Q: The target is a cupin domain-containing protein from Alphaproteobacteria.

Target sequence: MARTMRRGEARVLDLPGRIATEVASAATGASSSTVRLVEIAPGTTSRGPHLHDGFEEVIHVLEGTGVLRTDGGDHPLAPGDTALVPSGERHQTVNTGDVTLALFCVFPVADIRPGTREFESWDSA

Starting binder: NPLIDQIEEAKKKVKTIEQLRALAEKAEKALEAISKSDDPNRDLDLEEAYDLLDEIQSAVAAGN

Folding the sequences together gives this model.
């Protein structure tokens, strides 16, 4: 049965370097999708690189500007842009502007935690 | 994470609403401590701690 969620009802995760509002996941009844609205303040770099093993991530830019930093280089992000991060590719979204970088992040799994690996730095394994 | 593990073990032993409220405060302090760490598992631990706090706070609300 179709269900709707008001943004104010979604759980907000105040994580280092970003705020993640989880609007869809197993916790909201999804069987195969996670959607997070991710907001990154200007001058914030406290989250290290990370990867998703076993699934890709689609990142759509709602507001602001930045870069998608990867082992292969930086990819500019501007409003309306969409990035696809393949399974296993380390990445870090960096706000390079002066307003909030707001991202709509889609994962084709209902729980992203089992496949997510966090790294302290780009030099760590 | 030892802070999360301690809270999960204590949750199994909770008998009263007062104990549950105290556990919610401990979970909030654990969130603060984990958020300040430079451990590479910091972010995943925070997500787990948020789930645990939400569960405890929901139980407090239901007990009133």
């Amino acid at each position: 049965m179709a269900r709707t969620m008001r943004r104010g009802e979604a759980r907000v995760l105040d994580l280092p370097g970003r705020i993640a509002t989880e609007v869809a996941s197993a916790a909201t009844g999804a069987s195969s999708s996670t959607v997070r609205l991710v907001e990154i303040a200007p001058g914030t770099t406290s989250r290290g690189p990370h990867l998703h093993d076993g699934f890709e991530e689609v990142i759509h830019v709602l507001e602001g500007t930045g870069v998608l930093r990867t082992d292969g280089g930086d990819h500019p992000l501007a409003p309306g842009d969409t990035a696809l991060v393949p399974s296993g590719e380390r990445h870090q979204t960096v706000n390079t502007g002066d307003v909030t970088l707001a991202l709509f992040c889609v994962f084709p799994v209902a729980d992203i935690r089992p496949g997510t690996r966090e790294f302290e730095s780009w030099d760590s394994a | 994470n030892p802070l999360i593990d301690q809270i999960e073990e204590a949750k199994k032993k909770v008998k009263t609403i007062e104990q549950l409220r105290a556990l919610a405060e401990k979970a909030e302090k654990a969130l603060e401590a984990i958020s300040k760490s430079d451990d590479p598992n910091r972010d995943l631990d925070l997500e787990e701690a948020y789930d645990l706090l939400d569960e405890i706070q929901s139980a407090v609300a239901a007990g009133n």

A: All structures and outcomes here are computed predictions, untested by experiment.

Q: The first step is Y to F at position 50, in the binder's third helix. Y50 rests on target L13 and hydrogen-bonds to the backbone of target D14. Tell me whether this affects predicted binding.

A: It doesn't appear to. F50 loses the hydrogen bond but lies against target L13 and D14, so the hydroxyl seems dispensable here. The starting design remains the template for further mutations.

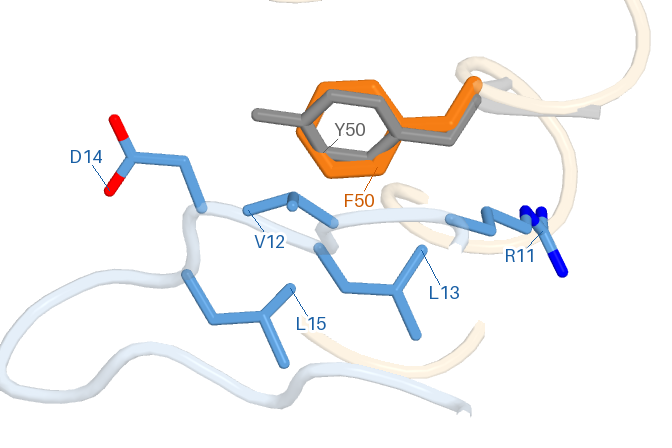
Y to F at binder position 50 beside target L13 and D14, with the old side chain gray, the new one orange and target residues blue. Each close-up shows one of several predicted models, with close polar atoms joined by dashes; the discussion ignores those that don't recur across predictions.

Q: Next come D to K at position 38, D to E at 43, L to E at 44 and Y to Q at 50. Binder D38, in a loop, has no steady contact. In the third helix, D43 forms salt bridges with target R18 and R47, L44 leans on target R113, T116 and E118, and Y50 covers target L13. Do these weaken or strengthen the modelled grip?

A: They weaken it, and no reliable pose emerges. An acid at 44 could repel target E118, but any of the four mutations may be responsible.

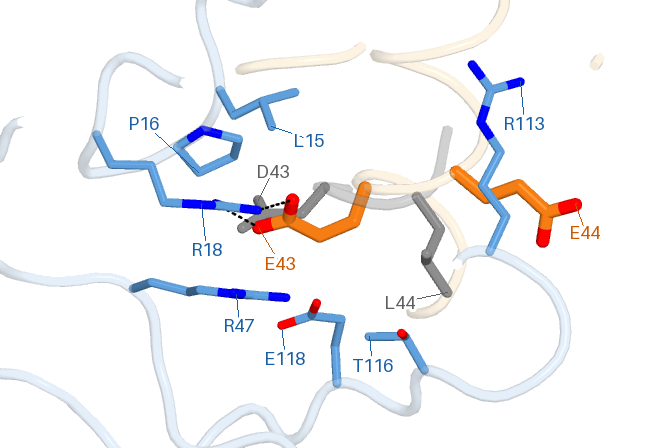
D to E at 43 and L to E at 44, near target R18, R47 and E118.

Q: Take D to N at position 43, which pairs with target R18 and R47, and E to M at 47, which bridges to target R36 and touches target L13, L15 and R113. Is predicted affinity enhanced over the template?

A: No, it is comparable, so the template stays. Binder N43 hydrogen-bonds to target R18, and M47 sits against target L15 and R113. Losing the salt bridges may be offset by removing an acid from beside target E118.

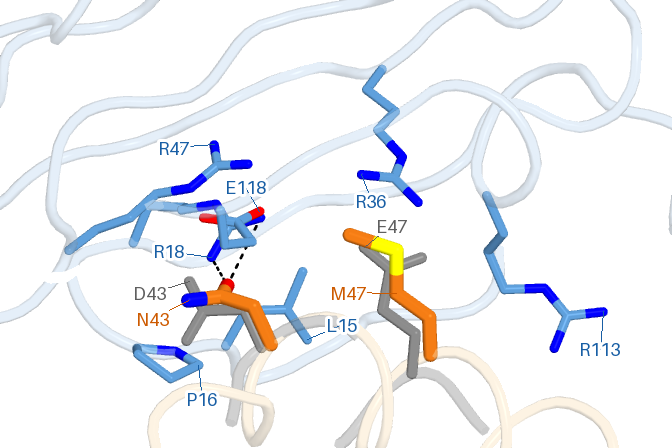
D to N at 43 and E to M at 47, near target L15, R18 and R36.

Q: Binder D54, further along the third helix, only grazes target R11. Does D to S at position 54 affect computed binding?

A: Apparently not, and it isn't kept. Serine grazes the same arginine, suggesting the acid contributes little.

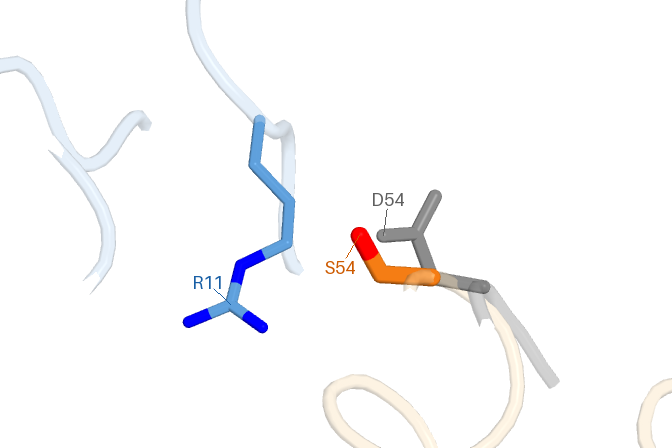
D to S at 54, beside target R11.

Q: Binder E48, on that helix too, just brushes target R113. Does E to D at position 48 loosen or tighten the predicted grip?

A: Neither, it is essentially unchanged. D48 gains a salt bridge to target R113, but an exposed ion pair competes with water and may add little. The template stands.

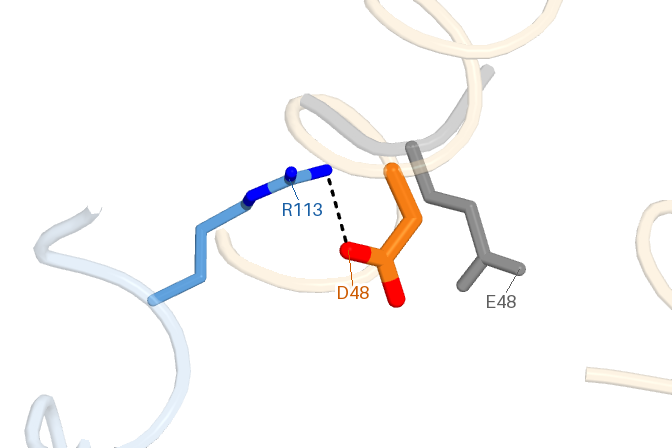
E to D at 48, beside target R113.

Q: Consider S to A at position 35, L to F at 44, Y to R at 50 and D to W at 51. Binder S35, in the second helix, skims target P16. L44 and Y50 have their original contacts, and D51 bridges to target R11 and R113. Does this variant show enhanced predicted affinity?

A: No, it is diminished, and the binder cannot be placed with confidence. Adding a positive charge and removing an acid near target arginines is a plausible cause, though no mutation is isolated.

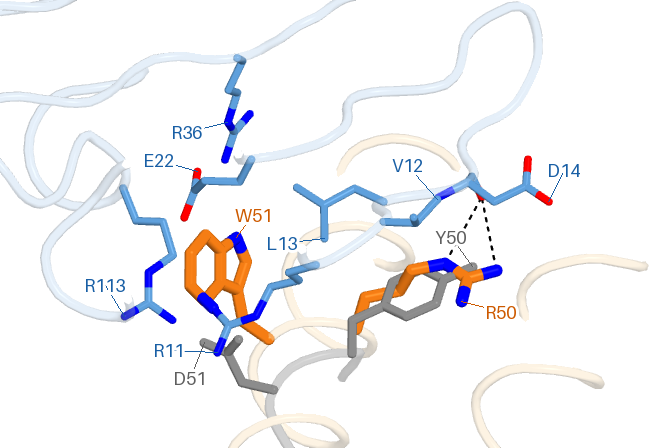
Y to R at 50 and D to W at 51, near target R11, L13 and R113.

Q: Tell me whether D to Y at position 54, where the aspartate hardly reaches target R11, affects modelled binding.

A: It seems to: predicted binding improves, and this becomes the template. Binder Y54 lies against target R11 and hydrogen-bonds to the backbone of target V12. A long aromatic side chain probably spans a gap that aspartate and serine leave open.

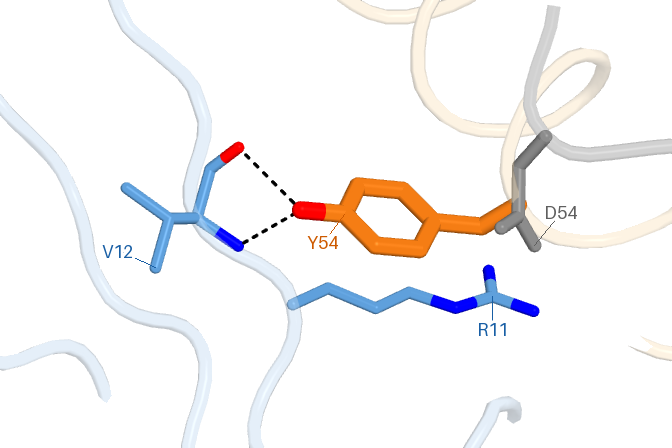
D to Y at 54, beside target R11 and V12.

Q: Now come L to I at position 44, which touches target T116 and E118, and Y to A at 54, which engages target R11 and V12. Is the computed grip weaker or stronger?

A: Weaker, with no dependable pose. Alanine removes the ring that just helped, and isoleucine's branching may suit the helix less well. The template keeps both residues.

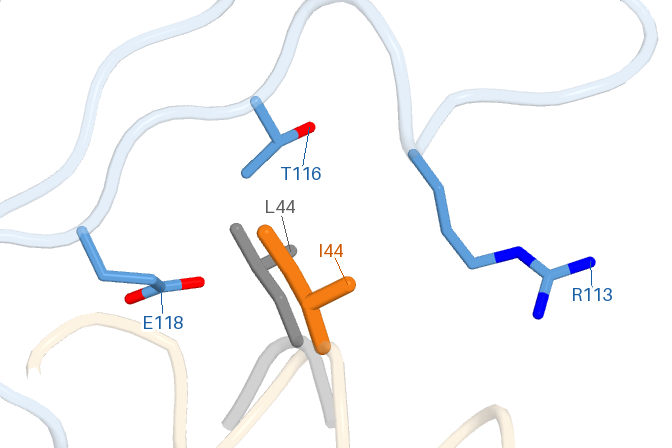
L to I at 44, near target R113, T116 and E118.

Q: This step has P to V at position 40, a loop residue with no lasting contact, and D to E at 51, which pairs with target R11 and R113. Does predicted affinity rise?

A: Yes, and both mutations are carried forward. Binder V40 settles against target E118, F119 and E120, while E51 bridges only to target R113. The added loop contact is a likely reason, but the two effects aren't separated.

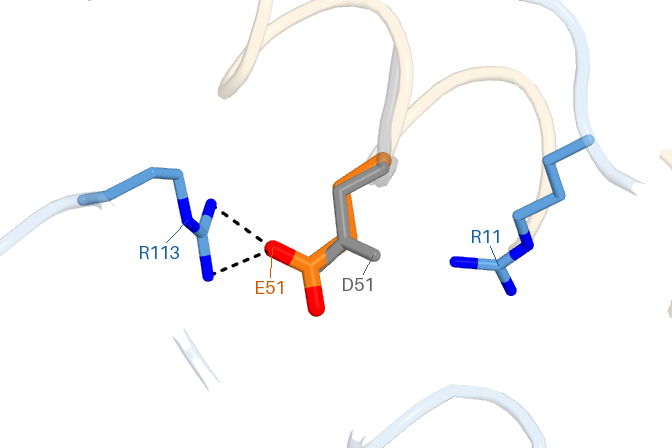
D to E at 51, near target R11 and R113.

Q: In the third helix, binder L46 covers target L15 and P16, and E55 scarcely meets target R11. Do L to M at position 46 and E to N at 55 affect predicted binding?

A: They seem to: it improves, giving a new template. M46 keeps the same nonpolar partners, N55 hydrogen-bonds to target R11, and binder Y54 now also leans on target V12. Flexible methionine may fit better, or the hydrogen bond may help.

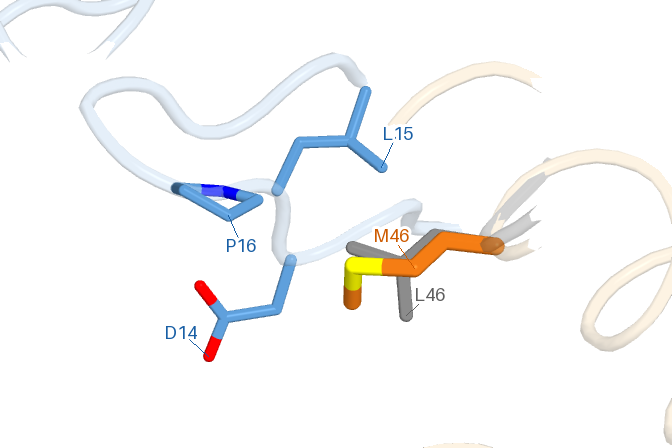
L to M at 46, beside target L15 and P16.

Q: Next are L to A at position 44, E to D at 47, Y to F at 50 and N to Q at 55. The old residues engage, respectively, target T116 and E118; L13, R36 and R113; L13 and D14; and R11. Does the modelled grip weaken or strengthen?

A: It weakens greatly. Binder A44 and Q55 barely reach the target, F50 lacks the backbone hydrogen bond, and M46 leaves target L15. D47 bridges to target R36 and R113 but loses L13. Salt bridges apparently cannot make up for these combined losses.

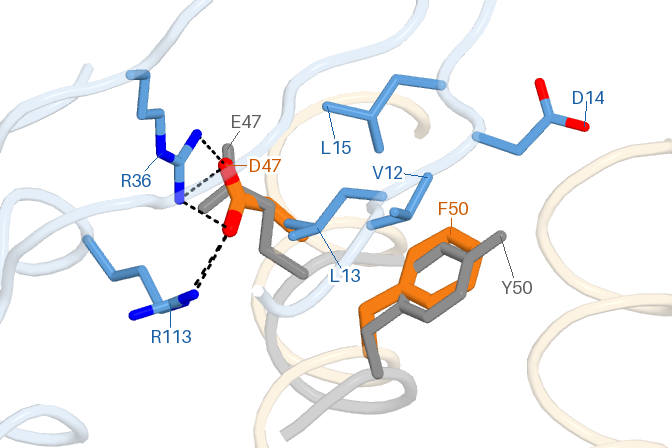
E to D at 47 and Y to F at 50, near target L13, R36 and R113.

Q: Take E to S at position 18, in the second helix with no steady contact, and Y to I at 50, which holds target L13 and D14. Is predicted affinity enhanced?

A: No, it is diminished, so the template is unchanged. Binder S18 makes no steady contact either, I50 touches only target L13, and Y54 slips off target V12. The thinner contact along this target strand may explain it.

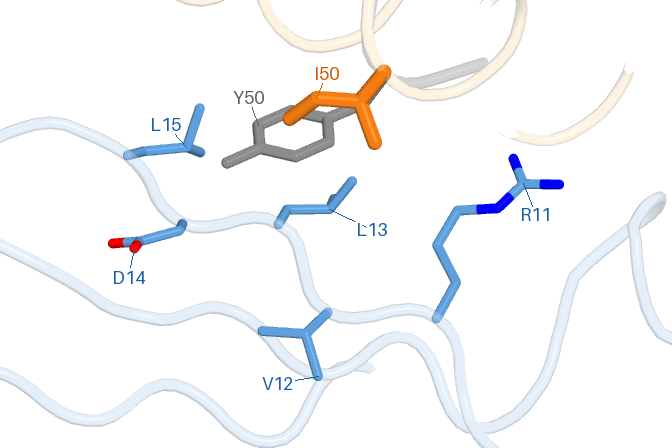
Y to I at 50, beside target L13 and D14.

Q: Binder R42, early in the third helix, rests on target P16 and hydrogen-bonds to the backbone of target S46. Tell me whether R to L at position 42, with Y to F at 50 over target L13 and D14, affects computed binding.

A: It seems to: predicted binding weakens sharply, and the pose becomes uncertain. Neither new side chain can hydrogen-bond. That may matter, though F50 alone was neutral in the starting design.

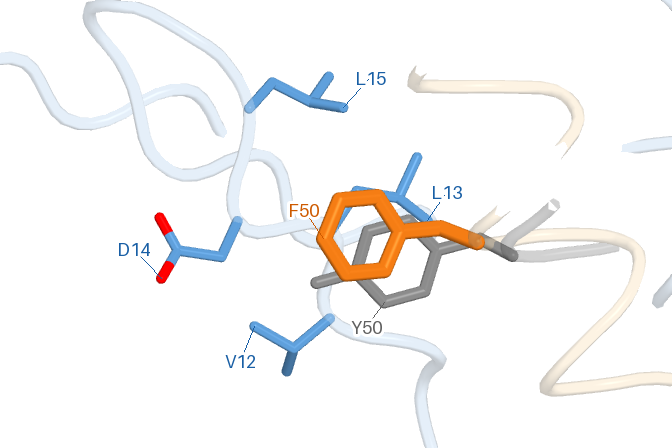
Y to F at 50, near target L13, D14 and L15.

Q: What about V to P at position 40, which touches target E118 to E120, and D to E at 43, which bridges to target R18 and R47? Is the predicted grip weaker or stronger?

A: Much weaker. Binder P40 only brushes target E120, and E43 keeps target R18 but loses R47 while pressing on the like-charged E118. Lost loop packing and repulsion could both contribute.

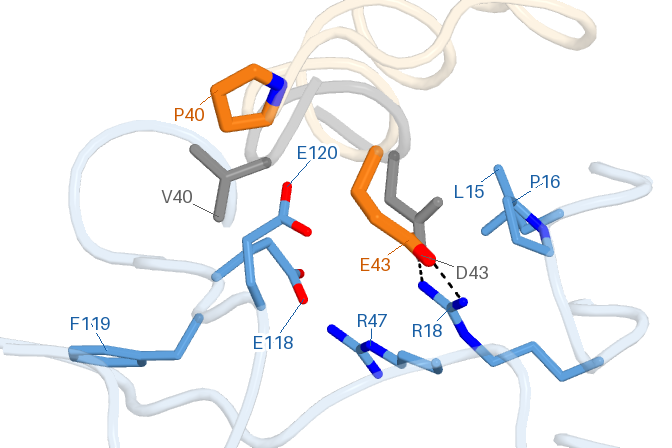
V to P at 40 and D to E at 43, near target R18, R47, E118 and F119.

Q: Now come D to P at position 43, partner of target R18 and R47, and N to D at 55, which hydrogen-bonds to target R11. Does the variant show enhanced modelled affinity?

A: No, it is greatly diminished, with no trustworthy pose. Proline cannot form salt bridges and may distort the helix, although binder D55 isn't cleared of blame.

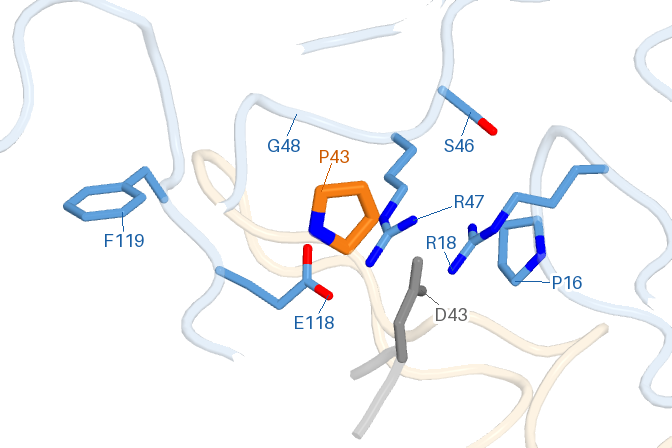
D to P at 43, overlaid on the template's pose near target R18 and R47.

Q: Does D to I at position 43, between those same arginines, affect predicted binding when paired with Y to F at 54, which engages target R11 and V12?

A: It seems to: it weakens. Binder I43 touches target P16, R47 and E118 without salt bridges, and F54 touches target R11 and L13 without the bond to V12. Both positions probably prefer a side chain with a polar group.

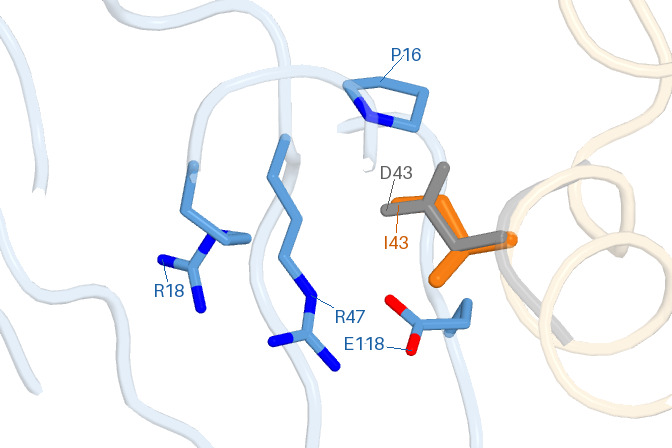
D to I at 43, near target P16, R18, R47 and E118.

Q: Consider S to F at position 35, which skims target P16, and Y to V at 50, on target L13 and D14. Do they loosen or tighten the computed grip?

A: They loosen it considerably. Binder F35 reaches target L15 and P16, and V50 meets target R11 and L13, but M46 loses target P16 and Y54 loses target R11 and its bond to V12. The altered bulk may shift the helix out of place.

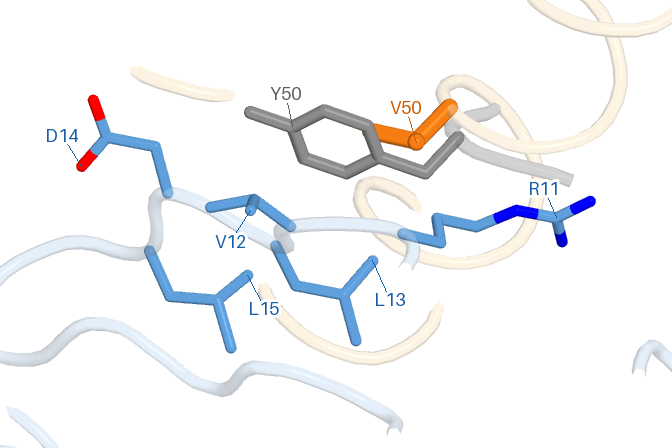
Y to V at 50, near target R11, L13 and D14.

Q: Take E to L at position 48, which grazes target R113, and Y to F at 50, on target L13 and D14. Is predicted affinity enhanced?

A: No, it is far lower, and the template stays. Binder L48 still grazes target R113, while F50 loses the hydrogen bond and adds target L15. These small contact changes don't explain so large a drop.

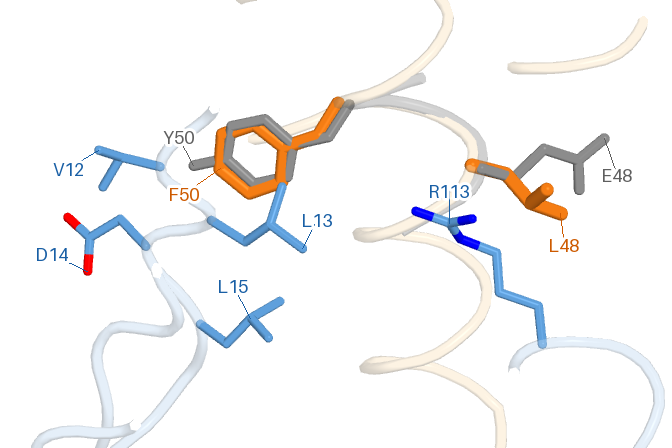
E to L at 48 and Y to F at 50, near target L13, D14 and R113.

Q: Next are I to V at position 17 and E to S at 18 in the second helix, with Y to I at 50 and S to E at 58 in the third. Only Y50 has steady contacts, with target L13 and D14. Tell me whether these affect modelled binding.

A: They seem to: predicted binding improves, and all four are kept. Binder V17 and S18 have no steady contact, and I50 touches target L13. E58 forms a salt bridge with target R11, and binder E47 gains one with target R113. Since S18 and I50 together were unfavorable, the gain presumably needs V17, E58 or both, with E58 offering the more direct explanation.

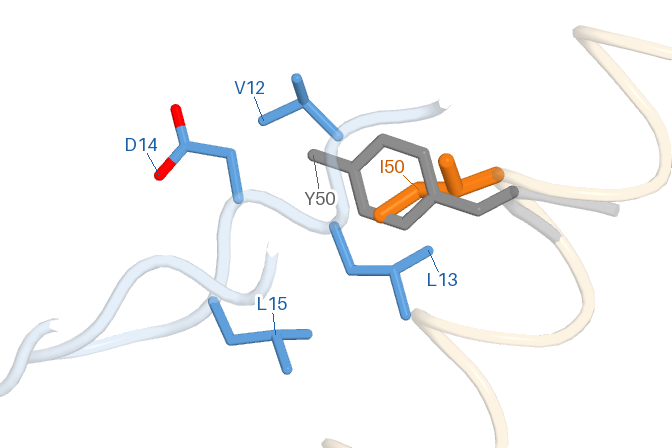
Y to I at 50, near target V12, L13 and D14.

Q: Which design is best overall?

A: That last variant, which has a confidently modelled interface and is predicted to bind far better than the start.

Final binder: NPLIDQIEEAKKKVKTVSQLRALAEKAEKALEAISKSDDVNRDLDMEEAIELLYNIQEAVAAGN

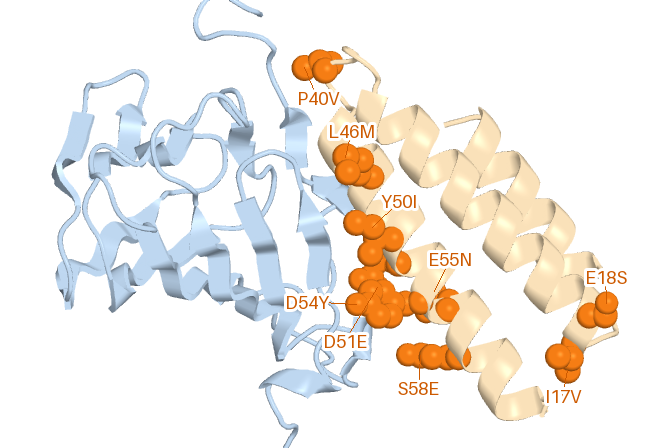
The whole final complex, with the target pale blue, the binder pale orange and side chains that differ from the start as orange spheres.

Q: What does this target want from a binder?

A: The predictions favor a helix with a nonpolar core of contacts and polar groups facing the target's arginines. Binder M46 and I50 cover target L13, L15 and P16, with R42 also on P16. L44 and the loop residue V40 pack around target E118. Binder D43 pairs with target R18, and E47 with target R36 and R113, although a variant with both neutralized fares about the same.

Tyrosine at 54 is the only mutation shown to help by itself, lying on target R11 and bonding to the V12 backbone. In the final model, binder E51, N55 and E58 also converge on that arginine.

The predictions disfavor variants that lose the packing at 40, shrink or charge 44, replace R42 or Y54, or put proline or isoleucine at 43, though all of these come in combination with other mutations. Position 50 depends on its surroundings, and an extra salt bridge alone need not improve predicted binding.